Nanobody mutations on a nonpolar strand-and-helix surface of an enterobacterial oxidoreductase

A binder for this site had to cover a largely greasy surface without wasting the few polar groups set into it. The target was an oxidoreductase from Enterobacteriaceae, and the sequence used may be a single domain of it. The site combined nonpolar side chains from strands and helices with exposed strand backbone, which can pair with a binder's own backbone, and with scattered charged and polar groups. The binder was a nanobody, a single antibody domain that meets its target mainly through three loops, CDR1 to CDR3. All structures and binding effects described here were computed, and none was measured.

Target sequence: MIRFAVVGTNWITKQFVDAAHETGKYKLTAIYSRSLEQAQAFAKDYPVEHLFTSLDELAQSPDVDAVYIASPNSLHFPQTRCS

Starting nanobody sequence: QVQLQESGGGLVQAGGSLRLSCAASGSTISNYPVGWYRQAPGKEREFVAGISSVGSTIYADSVKGRFTISRDNAKNTVYLQMNSLKPEDTAVYYCAVNDMGLFFLNGGGDEFYDYWGQGTQVTVSS

Computed backbone of the complex, before any changes:
Amino acid sequence: MIRFAVVGTNWITKQFVDAAHETGKYKLTAIYSRSLEQAQAFAKDYPVEHLFTSLDELAQSPDVDAVYIASPNSLHFPQTRCS
Amino acid sequence: QVQLQESGGGLVQAGGSLRLSCAASGSTISNYPVGWYRQAPGKEREFVAGISSVGSTIYADSVKGRFTISRDNAKNTVYLQMNSLKPEDTAVYYCAVNDMGLFFLNGGGDEFYDYWGQGTQVTVSS
């Protein structure tokens, strides 16, 4: 079971999580957003153990194997090594 | 359905450089992370480098500081610049994408990649 985090909380991200869970191979374990409120709202529909507002903390999390990064509309994700 | 084609391999002396290309067709890869793997004779395929859809990179310890992965989304292509080549870098090099678009923070196993190129041979003479 591959544990993944999402970077962003838009409708594309929701569609990704639903598709990933339907495969039975992937489990959402974390949500990243620059807005804690947006991460919390997303978590109401997709409960997870970790909410992050720091990409460095996400990248160092022992509970995350992979990340999904939404399309270039995700203006909050700079060119970094954390994802 | 994306199709991947590696190129740029060849014979090079130790200490030399090569640049590999992974050209995608049939679909854009601009929203997809891309991984490079290699397989030497008699060995399992091993992770080399990966690049996310937004340009974040990860490298195997054995190639850090010598290899650089980059992408040019306008050309639908990912590159692997290999400098300071060693005989142990001799292998067939493959590029690959995961069909869900996941970027694996520790490289991931080759079983997590669904689309592979045919490979390009790199031979480093001592």
């Amino acid at each position: 079971m591959i544990r993944f985090a999402v970077v962003g909380t838009n409708w594309i991200t929701k569609q990704f999580v639903d598709a990933a869970h339907e495969t039975g191979k992937y489990k959402l374990t974390a949500i990243y957003s620059r807005s804690l409120e947006q991460a919390q709202a997303f978590a109401k529909d997709y409960p997870v153990e970790h909410l992050f507002t720091s990409l460095d903390e996400l990248a160092q999390s022992p509970d995350v194997d992979a990340v999904y990064i939404a399309s270039p509309n995700s203006l909050h994700f700079p060119q970094t090594r954390c994802s | 359905q994306v199709q991947l084609q590696e190129s740029g391999g060849g014979l090079v002396q130790a200490g030399g450089s090569l640049r590999l290309s992974c050209a995608a067709s049939g679909s854009t890869i601009s929203n997809y992370p891309v991984g490079w793997y290699r397989q030497a004779p008699g060995k399992e395929r091993e992770f080399v480098a990966g690049i996310s859809s937004v340009g974040s990179t990860i490298y195997a310890d054995s190639v850090k500081g010598r290899f650089t992965i980059s992408r040019d989304n306008a050309k639908n292509t990912v590159y692997l610049q290999m400098n300071s080549l060693k005989p142990e870098d001799t292998a067939v090099y493959y590029c690959a994408v995961n069909d869900m678009g996941l970027f694996f923070l520790n490289g991931g196993g080759d079983e997590f990649y669904d689309y592979w190129g045919q490979g390009t041979q790199v031979t480093v003479s001592s």

Residues were numbered sequentially along each chain as shown. On the target, I2, F4, Y26, A66, V67, Y68 and I69 came from strands, F16, L55, L58 and A59 from helices, and D65 from a loop. In the starting design, V54 in CDR2 lay against the target's I69. The long CDR3 supplied most of the rest: M100 and L102 reached F16 and Y26, F104 covered I2 and A66, and F112 also met I2. The backbones of F103 and L105 hydrogen-bonded with those of V67 and D65. Each design below was compared with the parent, meaning the best design so far.

The first design carried S to R at position 52, in CDR2, and scored far below the parent. S52 had made only slight contact with the target's I69, and with R52 the model did not settle on a reliable placement. A long, charged side chain probably suited the space beside a nonpolar isoleucine poorly. The parent was unchanged.

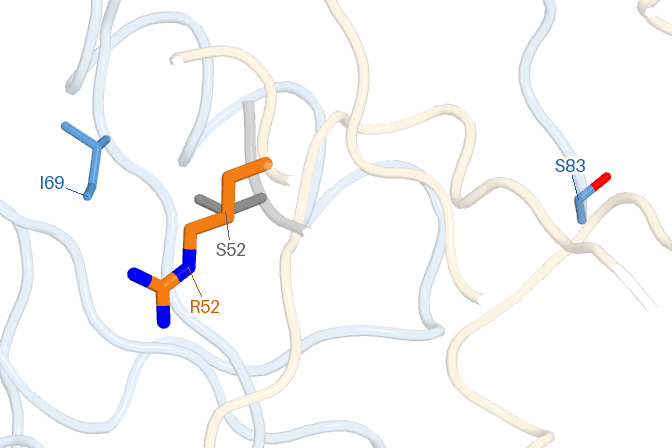
S to R at position 52, with the old side chain in gray, the new one in orange and the target's I69 and S83 in blue. Each close-up shows one of several predicted models, with close polar atoms joined by dashes; the text counts only contacts that most of the models share.

The next mutation was L to Q at position 105, in CDR3, and the design was a poorer predicted binder than the parent. L105 had rested on D65 and V67 of the target while its backbone hydrogen-bonded with that of D65. Q105 kept the backbone bond and added a side-chain hydrogen bond to the backbone of V64, but its packing was lost and the binder shifted. The new polar contact apparently did not make up for the lost nonpolar one. The parent was retained.

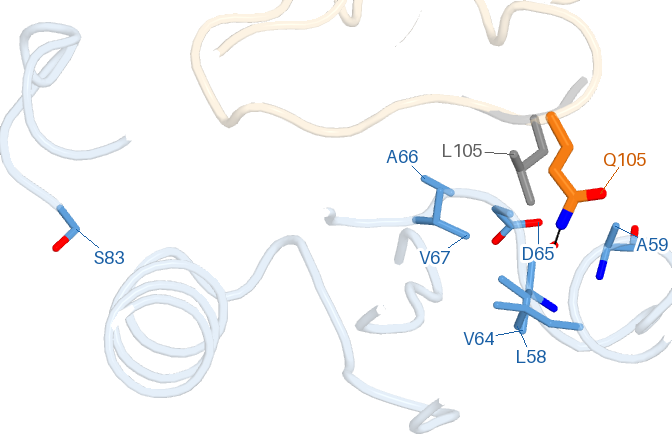
L to Q at position 105, shown with the target's L58, A59, V64, D65, A66, V67 and S83.

L to S at the same position 105 was also inferior to the parent by the score. S105 again preserved the backbone pairing with D65 and again lost the packing on D65 and V67. The binder shifted, so that N31 in CDR1 gained contact with the target's S71, while M100 came away from A20 and F103 from V67. A small polar side chain probably left too little nonpolar surface here. L105 stayed in the parent.

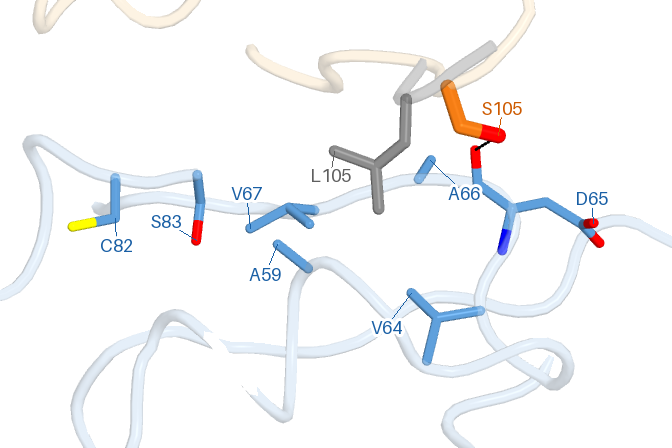
L to S at position 105, shown with the target's A59, V64, D65, A66, V67, C82 and S83.

N to L at position 98, near the start of CDR3, gave a design expected to be a much weaker binder than the parent. N98 had only grazed the target's Y26, and the model found no dependable placement for the L98 design. The contacts do not explain so large a drop, since little was there to lose. The parent kept N98.

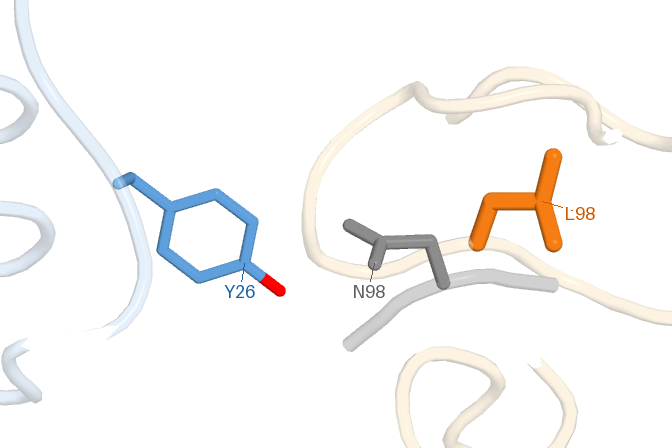
N to L at position 98, with the variant laid onto the earlier design's pose and the target's Y26 drawn.

Two mutations came together next, S to Y at position 52 and L to V at position 105, and the predicted effect of the pair was strongly negative. In the parent, S52 lightly met I69, and L105 both packed on D65 and V67 and paired with the D65 backbone. The model gave no trustworthy arrangement for either new residue. V105 was still nonpolar, though shorter than leucine, and Y52 was much bulkier than serine, but the pair cannot show which mutation did the harm. Neither was carried forward.

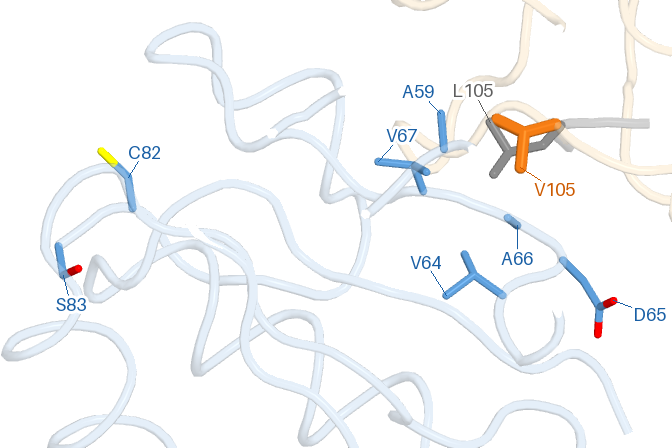
L to V at position 105, shown with the target's A59, V64, D65, A66, V67, C82 and S83.

V to K at position 54, in CDR2, scored below the parent. V54 had sat against the target's I69, one nonpolar side chain on another. K54 held no lasting contact with the target, and the whole binder was placed differently. A charged lysine was probably a poor partner for isoleucine. V54 remained in the parent.

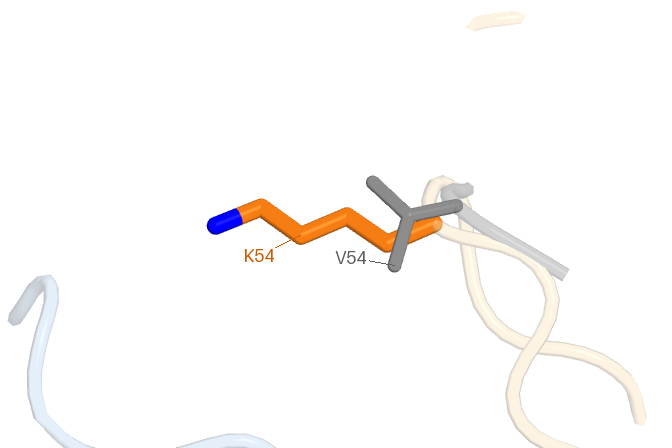
V to K at position 54, with the old binder laid onto the new pose and no target residue close enough to be drawn.

G to S at position 101, in CDR3, made a poorer predicted binder than the parent. G101 had only skimmed V67 and Y68, whereas S101 lay firmly against Y68. That local gain came with a shift of the binder, in which M100 lost A20 and L102 lost F4. The added side chain may have pushed its greasy neighbors out of place. The parent still had G101.

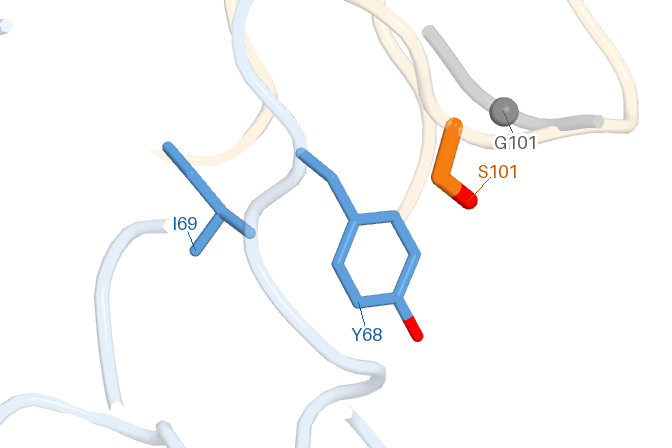
G to S at position 101, shown with the target's Y68 and I69.

S to I at position 56, in CDR2, produced a design that scored above the parent. S56 had made slight contact with F77 of the target, while I56 packed against A59. The binder shifted: V54 added L55 to its contacts, L105 added A59, and the G101 backbone paired with that of I69. In exchange, M100 left A20, and L102 left F4 and F16. A nonpolar side chain probably suited the alanine and leucine of this helical patch better than serine did. I56 was carried forward in the new parent.

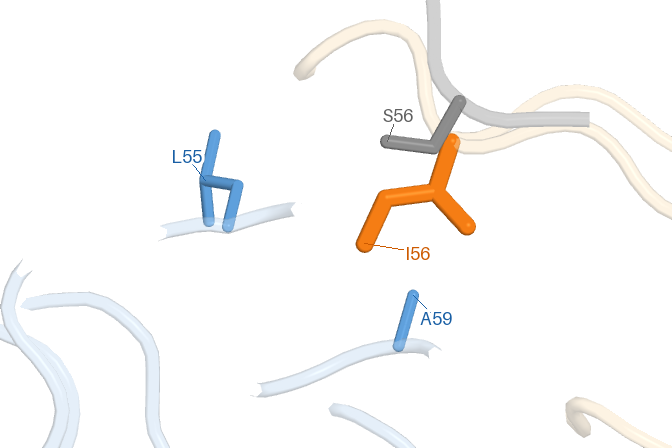
S to I at position 56, with the old binder laid onto the new pose and the target's L55 and A59 drawn.

F to W at position 103 and L to I at position 105 were then combined, and the design was far inferior to the parent by the score. W103 kept the backbone bond with V67 and packed on that residue too. I105 kept A59, V67 and the backbone bond with D65, but lost its packing on V64 and D65. Elsewhere, L102 regained F16 and the N106 side chain hydrogen-bonded to the backbone of V64, yet V54 lost both L55 and I69, and I56 lost A59. The loss of these CDR2 contacts may account for much of the drop, but the two mutations cannot be separated. The parent was not replaced.

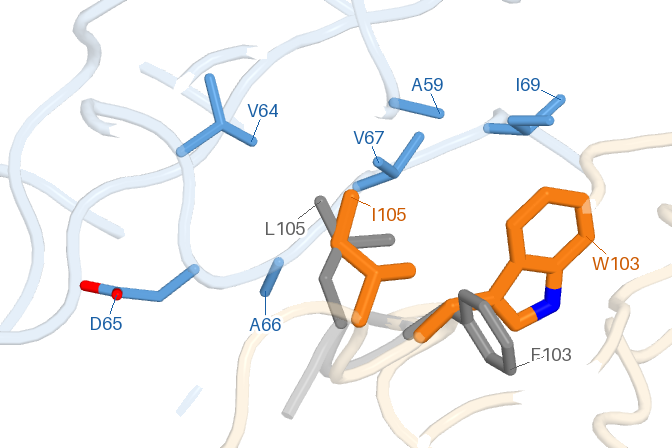
F to W at position 103 and L to I at position 105, shown with the target's A59, V64, D65, A66, V67 and I69.

N to Q at position 31, in CDR1, left the score about level with the parent's. N31 had lightly met S71 and P72, and Q31 packed on P72. Y32 also gained a hydrogen bond to N73, and M100 a contact with F77. Since asparagine and glutamine carry the same polar group, a small effect is unsurprising, though the extra contacts brought no clear predicted gain. The parent kept N31.

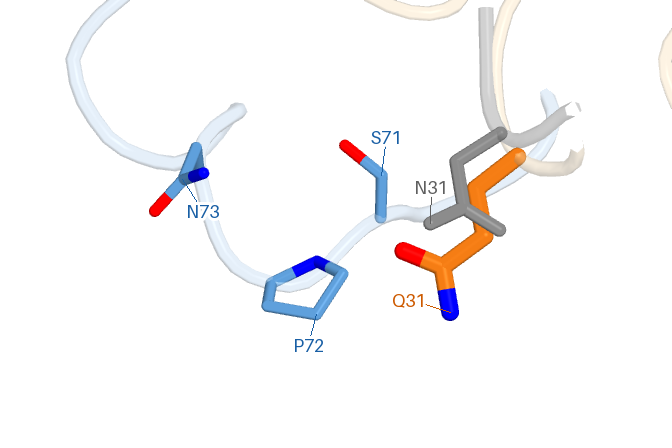
N to Q at position 31, shown with the target's S71, P72 and N73.

V to R at position 54 and L to G at position 105 were made together, and the design was expected to bind far more weakly than the parent. V54 had covered L55 and I69. R54 instead formed a salt bridge with D65 and met P62 by packing and by a side-chain hydrogen bond to its backbone, but it also lay near R3, a like charge. G105 lost all the packing of L105, and its backbone paired with V67 rather than D65. The binder sat differently on the target. Polar gains evidently did not offset the loss of two nonpolar side chains, whose shares remain unknown. Neither mutation was kept.

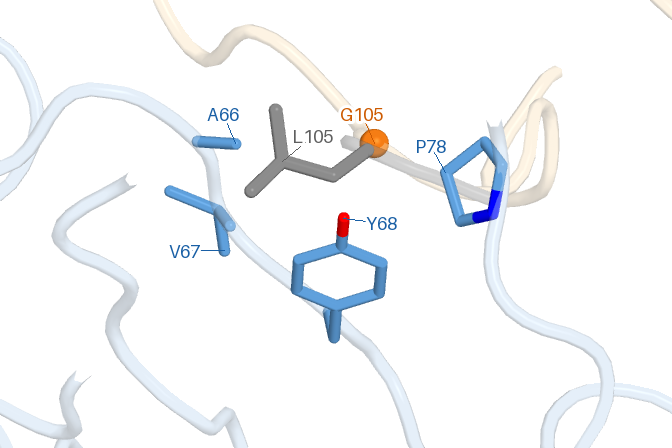
L to G at position 105, with the old binder laid onto the new pose and the target's A66, V67, Y68 and P78 drawn.

M to F at position 100, in CDR3, gave a better predicted binder than the parent. M100 had packed on F16 alone, while F100 reached F16, P78 and R81. A flat aromatic ring can stack on phenylalanine, proline and the arginine side chain alike, which probably favored the exchange. The new parent carried F100 along with I56.

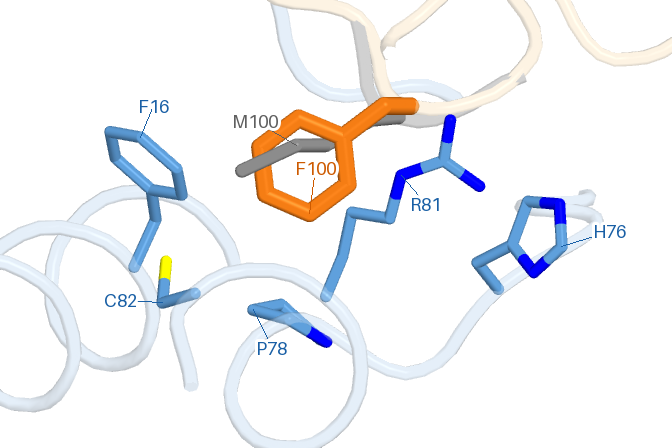
M to F at position 100, shown with the target's F16, H76, P78, R81 and C82.

I to L at position 56 and F to Y at position 103 came as a pair, and the predicted effect was negative. L56 packed on L55 in place of the A59 contact made by I56. Y103 kept both the packing on V67 and the backbone bond with it. The visible change was therefore at position 56, but that does not prove that L56 caused the lower score. I56 and F103 stayed.

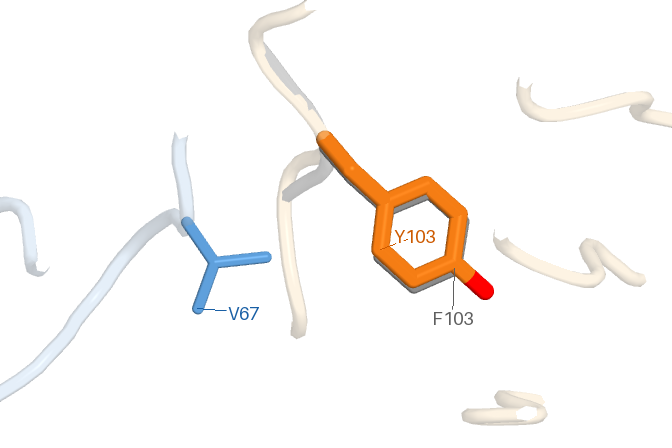
F to Y at position 103, shown with the target's V67.

F to K at position 112, late in CDR3, scored far below the parent. F112 had packed on the target's R81, and K112 only brushed R81 and Y26. L102 gained Y26, while the backbone of E111 lost its hydrogen bond to R81. Lysine gave up the aromatic surface and set a positive charge near another, a likely reason for the drop. F112 was kept.

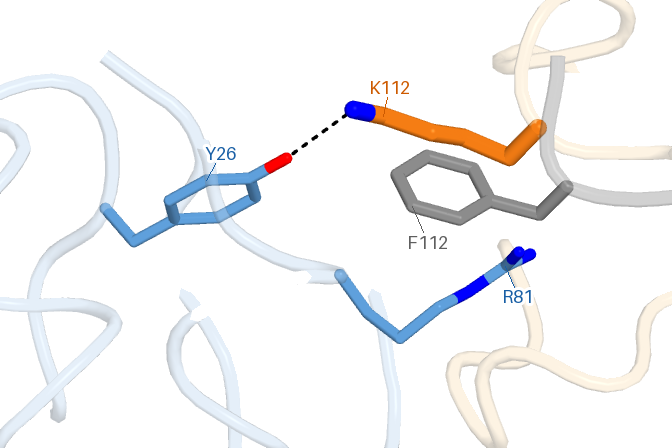
F to K at position 112, shown with the target's Y26 and R81.

D to Q at position 99 and D to E at position 110, both in CDR3, were combined, and the design was superior to the parent by the score. D99 had hydrogen-bonded to H76 and packed on it, while Q99 only touched N73 in passing. Neither D110 nor E110 had a lasting target contact. L102 gained Y26 and the E111 backbone lost R81, the same two changes seen with K112, so they cannot explain the gain. The contacts leave it unexplained, and the credit cannot be divided. Q99 and E110 joined I56 and F100 in the parent.

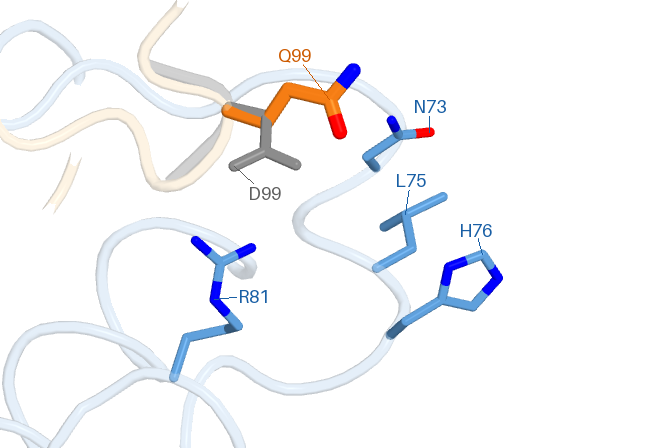
D to Q at position 99, shown with the target's N73, L75, H76 and R81.

S to G at position 52 and F to Y at position 100 were made together, and the design was a poorer predicted binder than the parent. G52 lost even the slight contact of S52 with I69. F100 had packed on F16, R81 and C82, whereas Y100 made only light contacts with Y68, S71, S74, H76 and P78. N31 also lost P72, Y32 its hydrogen bond to N73, and L105 its packing on V64. The hydroxyl of tyrosine may have suited the greasy pocket around F16 less well, although G52 could have contributed. The parent was unchanged.

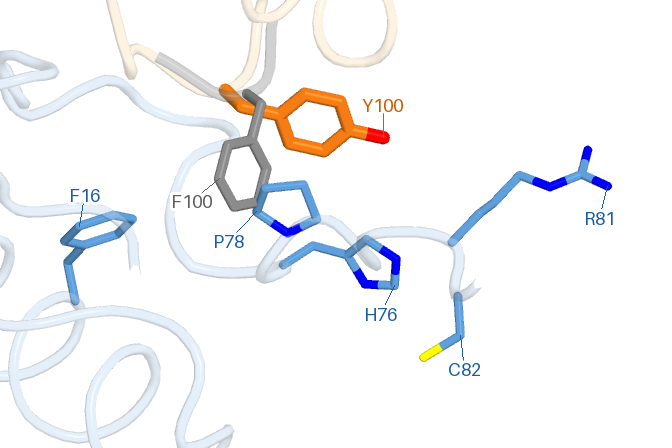
F to Y at position 100, shown with the target's F16, H76, P78, R81 and C82.

The best design overall was therefore the one with I56, Q99, F100 and E110, and it scored far above the starting nanobody. In its confidently modelled complex, V54 and I56 covered L55, A59 and I69, and CDR3 filled the center of the site. D114 formed a salt bridge with R81.

Final nanobody sequence: QVQLQESGGGLVQAGGSLRLSCAASGSTISNYPVGWYRQAPGKEREFVAGISSVGITIYADSVKGRFTISRDNAKNTVYLQMNSLKPEDTAVYYCAVNQFGLFFLNGGGEEFYDYWGQGTQVTVSS

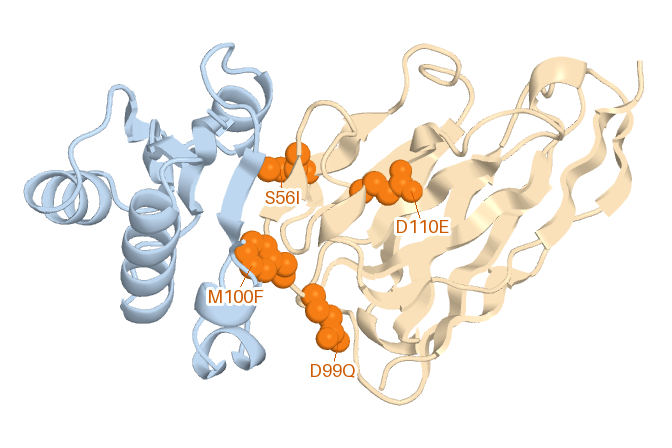
The whole final complex, with the target in pale blue, the binder in pale orange and the side chains that differ from the start as orange spheres.

For this target, the predictions favor a binder that is nonpolar where it meets the strands and the helical patch. Position 105 appears to need leucine: Q and S each lowered the score alone, and designs with V, I or G fell further, though always with a second mutation. Position 54 favors valine, since lysine was worse alone and arginine fared badly beside G105. Position 56 favors isoleucine over serine, with leucine less certain because it was tried only with Y103. Position 100 favors phenylalanine over methionine, and tyrosine did poorly in a pair.

At position 112 an aromatic residue is favored over lysine, which would face R81. N98 and G101 are best left alone, while position 31 accepts either N or Q. At position 52 arginine should be avoided, and neither Y nor G helped in combination. F103 is the safer choice, although W and Y were never tested there alone. Backbone pairing with D65 and V67 is worth keeping but was not sufficient, because several weaker designs retained it. The gain from Q99 with E110 is best treated as a property of the pair until each is tested separately. More broadly, a new hydrogen bond or salt bridge did not reliably repay the loss of a well-placed nonpolar side chain.